Designing a nanobody against a Neisseria branched-chain amino acid ABC transporter

The target is a branched-chain amino acid ABC transporter from Neisseria, possibly just one domain of it: MPNAYEEYQTALRQIDELMAYLRSHQSPACALAEEEDAVLIRLADWKTDLRPQHRAAMLEIGRYYQRYIESGGQS

The starting nanobody, numbered sequentially rather than by an antibody scheme, is: QVQLVESGGGLVQPGGSLRLSCAASGFTLSNFGNYWVRQAPGKGPEWLSHMNRGGTIIKYTDSVKGRFTISRDNAKNTLYLQMNSLKPDDTAVYYCVAEDTFEPGRYYWGQGTQVTVSS

Predicted starting complex, target first:
């Protein structure tokens, strides 16, 4: 079982990767889906304030990572 | 203990303006995601606007973009919705909603304030 600190460090890296990915999808020429806007809002707060005890948030970060990064993000 | 109280609703003519207030007690609004939601008679809830904890990112649904503005006064622990160019379709009960950022999907709701836009 991975320890809580390893899970936390993974979540921090995933936040950075998610924000980079979603920002590249938000070119000024394209309208953004409201769902992606909500994800960026949560990620911005998590980047600043996530702590190792915030397990529900880390699970949600992992779900976003699977959805946008691991499931073959857009190119 | 935790409470959100909306005020400022009322009757207004089409084209008019109204400012809603939402006073929070028992918690600090700027530690939560903040939303305005409305529900018209016979319809489901419509999530109008969202502000992150820091107030640095704000989003609106298309139906209110350019007409409604969300803001927050952290010293007064109060969220606002400025509504301009009101239309009869804006008639609804308006709710202030706070979401615990670290428990996504956990929402706290106010009791709502009625806005009626009619001639």
């Amino acid at each position: 079982m991975p320890n809580a600190y390893e899970e936390y460090q993974t979540a921090l890296r995933q936040i950075d990767e998610l924000m980079a990915y979603l920002r590249s999808h938000q070119s000024p020429a394209c309208a953004l889906a409201e769902e992606e806007d909500a994800v960026l809002i949560r990620l911005a707060d998590w980047k600043t304030d996530l702590r190792p005890q915030h397990r529900a948030a880390m699970l949600e970060i992992g779900r976003y990572y699977q959805r946008y990064i691991e499931s073959g993000g857009q190119s | 203990q935790v409470q959100l109280v909306e005020s400022g609703g009322g009757l207004v003519q089409p084209g008019g303006s109204l400012r809603l207030s939402c006073a929070a007690s028992g918690f600090t609004l700027s530690n939560f995601g903040n939303y305005w939601v409305r529900q018209a008679p016979g319809k489901g809830p419509e999530w109008l606007s969202h502000m992150n904890r820091g107030g640095t990112i704000i989003k609106y649904t298309d139906s209110v973009k350019g007409r409604f503005t969300i803001s927050r006064d952290n010293a007064k622990n109060t969220l606002y919705l400025q509504m301009n160019s009101l239309k009869p379709d804006d008639t609804a009960v308006y709710y202030c909603v706070a979401e615990d950022t670290f428990e996504p999907g956990r929402y706290y709701w106010g009791q709502g304030t009625q806005v009626t836009v009619s001639s």

All structures and binding outcomes here are computer predictions, not measurements.

Round 1 changes the nanobody by Gly33His/Arg53Lys. Gly33, in CDR1, has no stable contact, while Arg53, in CDR2, meets target Asp45 through a backbone hydrogen bond and forms a salt bridge with Asp49. The pair is predicted to bind better and becomes the parent, the best design so far. His33 lies against target Ile41, Arg42 and Asp45, hydrogen-bonding to the last, and Lys53 keeps both polar links. Filling the space beside glycine may help, but this round cannot separate the changes.

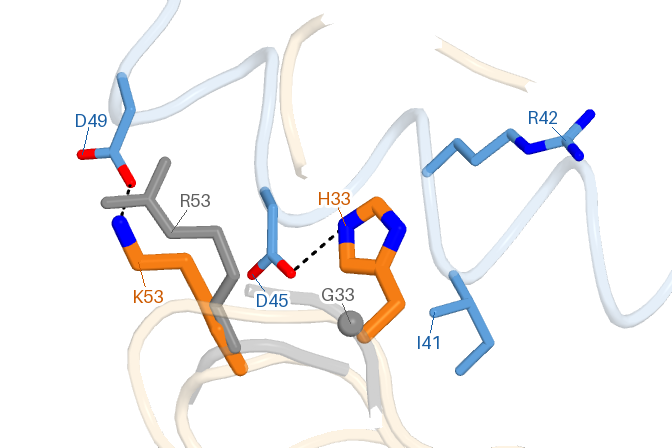
Gly33His/Arg53Lys with target Ile41, Arg42, Asp45 and Asp49; old side chains are gray, new ones orange and target residues blue. Throughout, dashed lines are the polar contacts of just the one model drawn; the text counts only contacts that most of the models share.

Round 2 makes Thr101Ile in CDR3, where threonine has a backbone hydrogen bond with target Trp46. The change is computed to be favorable and joins the parent. Ile101 retains the bond and rests against target Asp45 and Trp46, while binder Tyr35 gains a hydrogen bond to target Arg42. A larger nonpolar side chain probably covers the tryptophan better.

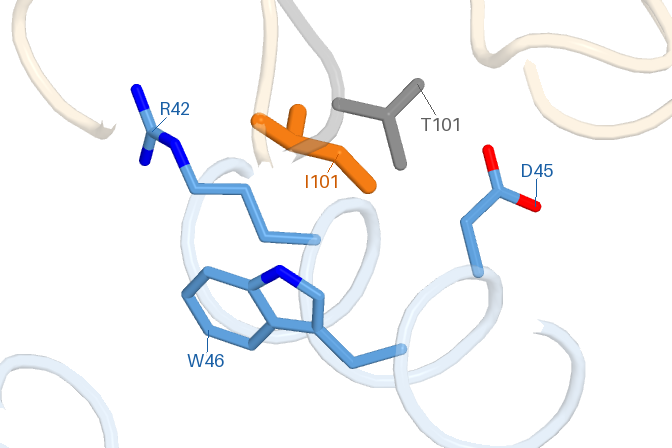
Thr101Ile with target Arg42, Asp45 and Trp46.

Round 3 tries Lys59Leu in CDR2, where lysine lies against target Asp37 and Ile41. The variant is predicted to bind worse, so Lys59 stays. Leucine touches the same residues, but binder Tyr35 loses its bond to target Arg42. Lysine may fit better because it offers both a hydrocarbon stem for the isoleucine and a positive charge near the aspartate.

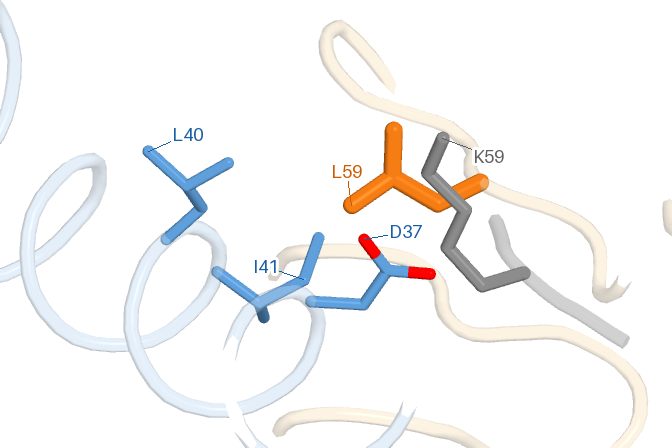
Lys59Leu with target Asp37, Leu40 and Ile41.

Round 4 combines Asn52His/Lys53Tyr in CDR2. Both old residues touch and hydrogen-bond to target Asp45, and Lys53 also pairs with Asp49. Predicted binding is far worse, and the parent stands. No reliable bound arrangement emerges. Histidine might disrupt the asparagine's bond, or two rings might crowd each other, but neither change can be blamed alone.

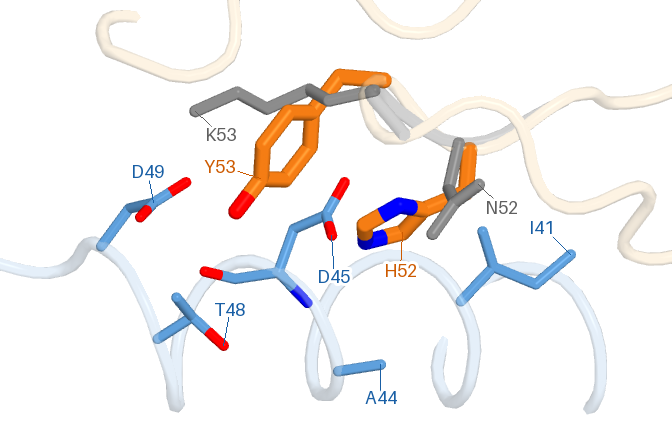
Asn52His/Lys53Tyr, overlaid on the parent's pose, with target Ile41, Ala44, Asp45, Thr48 and Asp49.

Round 5 makes the reversion His33Gly, removing the ring that touches target Ile41 and Arg42 and hydrogen-bonds to Asp45. This is computed to be strongly unfavorable, so His33 remains. Glycine again has no lasting contact. With this position isolated, histidine clearly matters in the parent, probably because it supplies both packing and a polar partner for the aspartate.

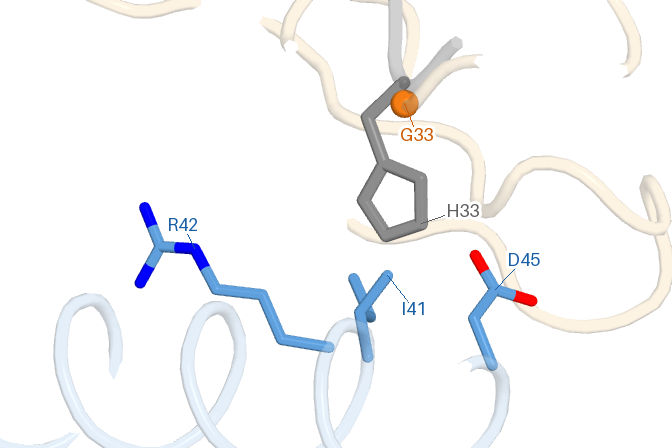
His33Gly with target Ile41, Arg42 and Asp45.

Round 6 tests Tyr107Gln in CDR3, where tyrosine hydrogen-bonds to target Arg42. The variant is predicted to bind worse and is set aside. Gln107 finds no consistent partner, binder Tyr35 loses its own bond to that arginine, and binder Ile101 no longer packs against target Asp45 and Trp46. The tyrosine may therefore support its neighbors as well as reaching the target.

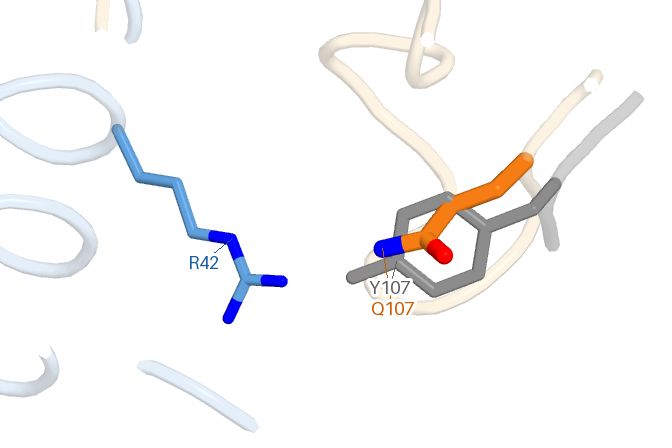
Tyr107Gln with target Arg42.

Round 7 makes Ile101Val, shortening the side chain that rests on target Asp45 and Trp46. The change is computed to be unfavorable, and Ile101 is kept. Valine preserves the backbone hydrogen bond with Trp46 but loses the packing against both residues. Like the similarly sized threonine, it seems too short to fill this site.

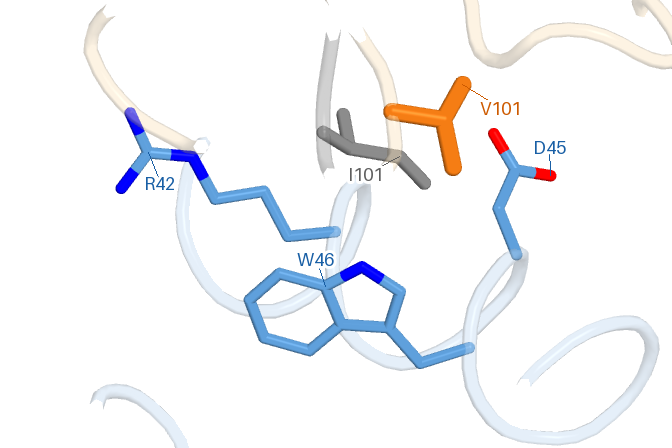
Ile101Val with target Arg42, Asp45 and Trp46.

Round 8 pairs Ile57Asp/Glu99Phe. Ile57, in CDR2, touches target Ile41, and Glu99, in CDR3, forms a salt bridge with target Arg42. The pair is predicted to bind far worse and is dropped. The nanobody cannot be placed with confidence. Either putting a charge beside a nonpolar residue or removing the arginine's acidic partner could be responsible.

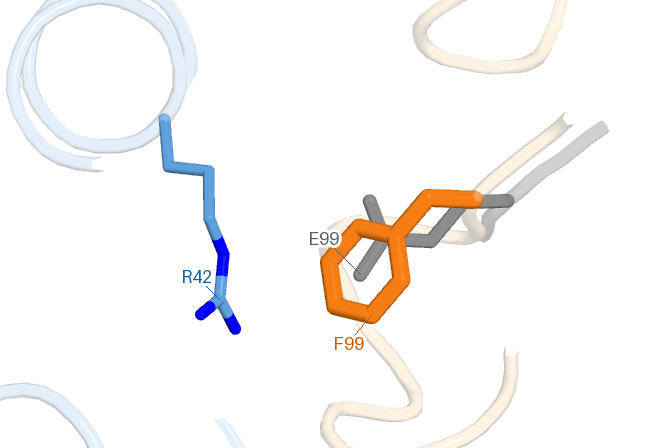
Glu99Phe with target Arg42.

Round 9 changes only Ile57Tyr, again at the contact with target Ile41. Binding is predicted to be worse, leaving the parent as it is. Tyrosine still touches Ile41 and also reaches target Ala44, so the contacts do not explain the decline. Touching more of the target need not mean a better fit.

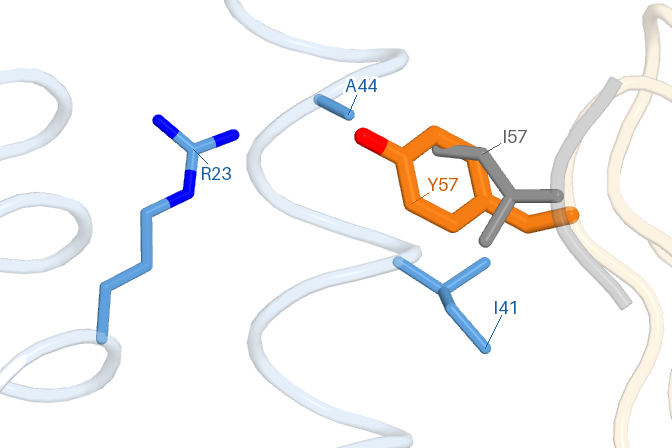
Ile57Tyr with target Arg23, Ile41 and Ala44.

Round 10 tries Lys53Phe. The lysine touches target Asp45, shares a backbone hydrogen bond with it, and forms a salt bridge with Asp49. The variant is predicted to bind far better and becomes the parent. Phe53 keeps the backbone bond and lies against both aspartates, while binder Ile101 trades its contact with target Asp45 for Arg42. An exposed salt bridge often contributes little because water competes for the charges, so a ring covering this surface may be worth more. Tyrosine here was tested only alongside His52, so round 4 does not argue against rings at position 53.

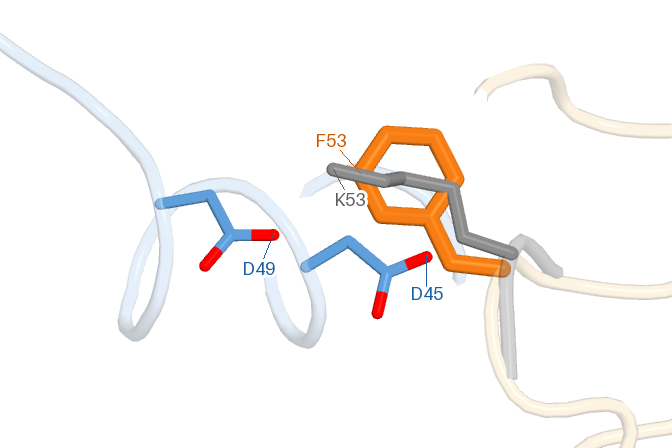
Lys53Phe with target Asp45 and Asp49.

Round 11 combines Lys59His/Glu99Arg. Lys59 contacts target Asp37 and Ile41, and Glu99 pairs with target Arg42. The combination is computed to be strongly unfavorable and is not kept. Its placement on the target is uncertain. Arg99 would set a positive charge beside the target's arginine, a plausible cause, though His59 may also contribute.

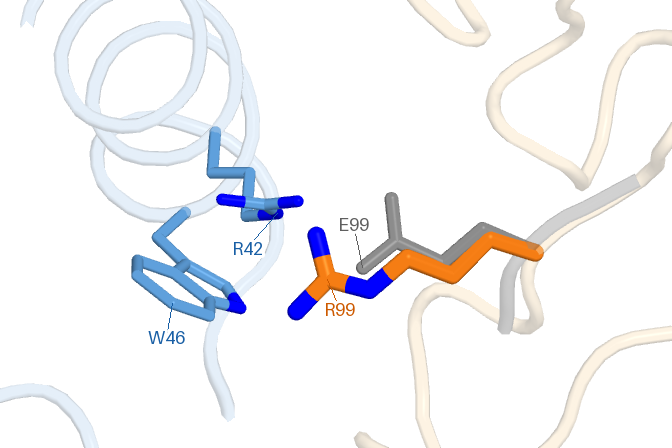
Glu99Arg, overlaid on the parent's pose, with target Arg42 and Trp46.

Round 12 makes Tyr35Trp in CDR1, where tyrosine hydrogen-bonds to target Arg42. Predicted binding becomes far worse, so Tyr35 stays. There is no dependable model of this complex. Tryptophan is bulkier and lacks the hydroxyl that can accept a hydrogen bond from arginine, and either difference might matter.

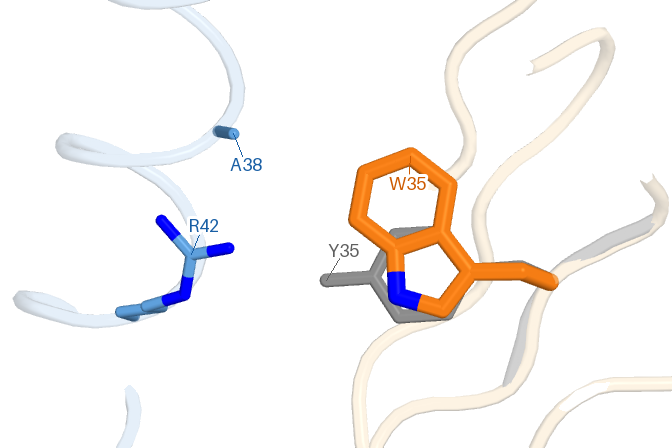
Tyr35Trp, overlaid on the parent's pose, with target Ala38 and Arg42.

Round 13 tests Ile101Pro. The isoleucine now touches target Arg42 and Trp46 and still has its backbone bond with Trp46. The variant is predicted to bind far worse and is discarded. It yields no convincing bound structure. Proline restricts the backbone and has no amide hydrogen, so it may distort CDR3 as well as giving up isoleucine's reach.

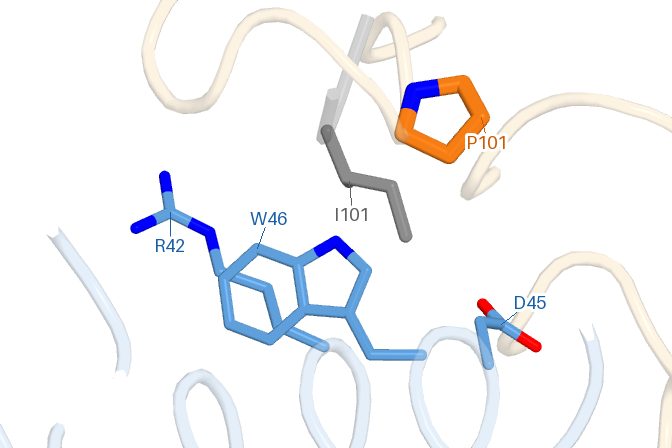
Ile101Pro with target Arg42, Asp45 and Trp46.

Round 14 makes Ile101Leu, at the same contacts with target Arg42 and Trp46. The change is computed to be strongly unfavorable, and isoleucine remains. Leucine keeps those contacts and the backbone bond, while binder Asp62 comes near the like-charged target Glu34. These details do not readily explain so large a decline. Taken with threonine, valine and proline, the result suggests that the site prefers isoleucine's combination of length and branching next to the backbone.

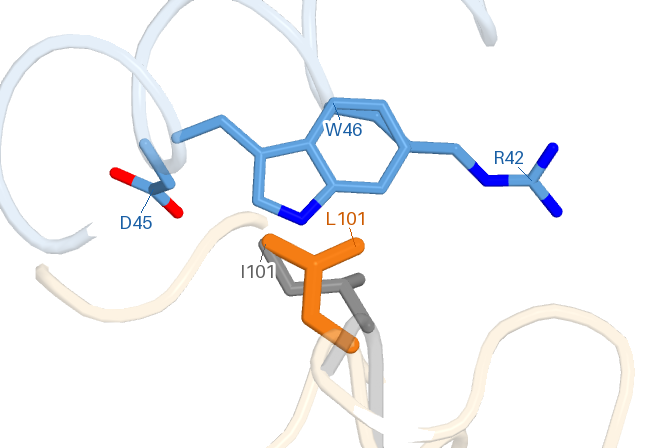
Ile101Leu with target Arg42, Asp45 and Trp46.

Round 15 pairs Phe102Tyr/Glu103Tyr in CDR3. Phe102 nestles among target Trp46, Asp49, Leu50 and His54, whereas Glu103 only grazes target Ala56. The pair is predicted to bind far worse, and the parent is retained. No trustworthy placement is found. An added hydroxyl may not fit the pocket around position 102, but the effect of Tyr103 cannot be separated out.

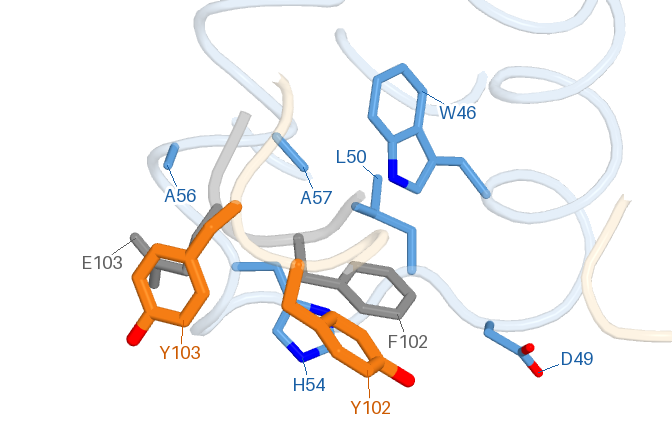
Phe102Tyr/Glu103Tyr with target Trp46, Asp49, Leu50, His54, Ala56 and Ala57.

Round 16 tries Phe102Leu alone, replacing the ring among target Trp46, Asp49, Leu50 and His54. This is computed to be strongly unfavorable, so Phe102 is kept. The bound arrangement is again unresolved. Leucine is nonpolar too, which suggests that the pocket needs the size or flat shape of the ring.

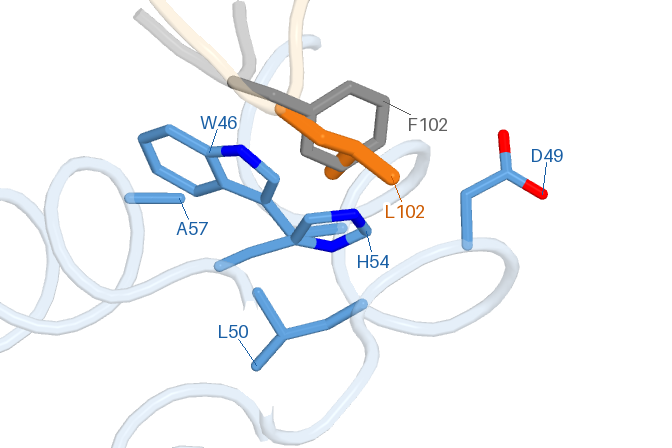
Phe102Leu with target Trp46, Asp49, Leu50, His54 and Ala57.

The best design overall comes from round 10 and carries Gly33His/Arg53Phe/Thr101Ile. It is predicted to bind far better than the starting nanobody, with a confidently modelled interface. Its sequence is: QVQLVESGGGLVQPGGSLRLSCAASGFTLSNFHNYWVRQAPGKGPEWLSHMNFGGTIIKYTDSVKGRFTISRDNAKNTLYLQMNSLKPDDTAVYYCVAEDIFEPGRYYWGQGTQVTVSS

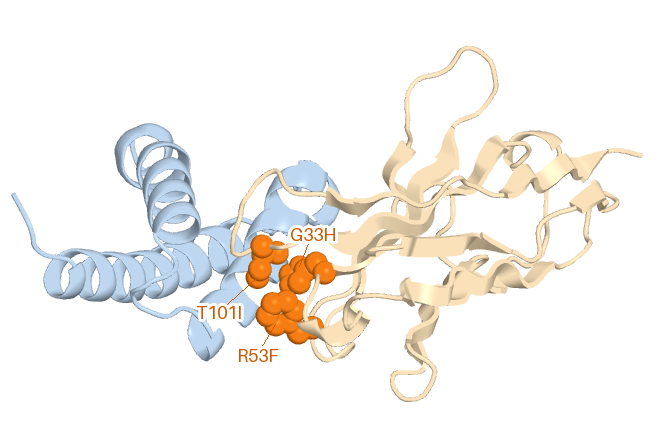
The final complex, with the target pale blue, the binder pale orange and side chains that differ from the start as orange spheres.

The predictions favor a binder that covers the target's helical face from Asp37 to Asp49 with closely fitted side chains. Around target Asp45, they favor histidine at binder position 33 for packing and hydrogen bonding, and phenylalanine over lysine at 53, with Asn52 retained as a polar partner. Target Arg42 is best served by the tyrosines at binder positions 35 and 107, together with acidic Glu99, although positions 52 and 99 were changed only in pairs. Beside target Trp46, the preference is for isoleucine at binder position 101 and phenylalanine at 102, whose ring also reaches target Leu50 and His54. Near target Ile41 and Asp37, binder Ile57 and Lys59 outperform the alternatives tried.

The predictions discourage emptying binder position 33, enlarging 35 or 57, removing the tyrosine at 107 or the charge at 59, and treating similar nonpolar residues as interchangeable at 101 and 102.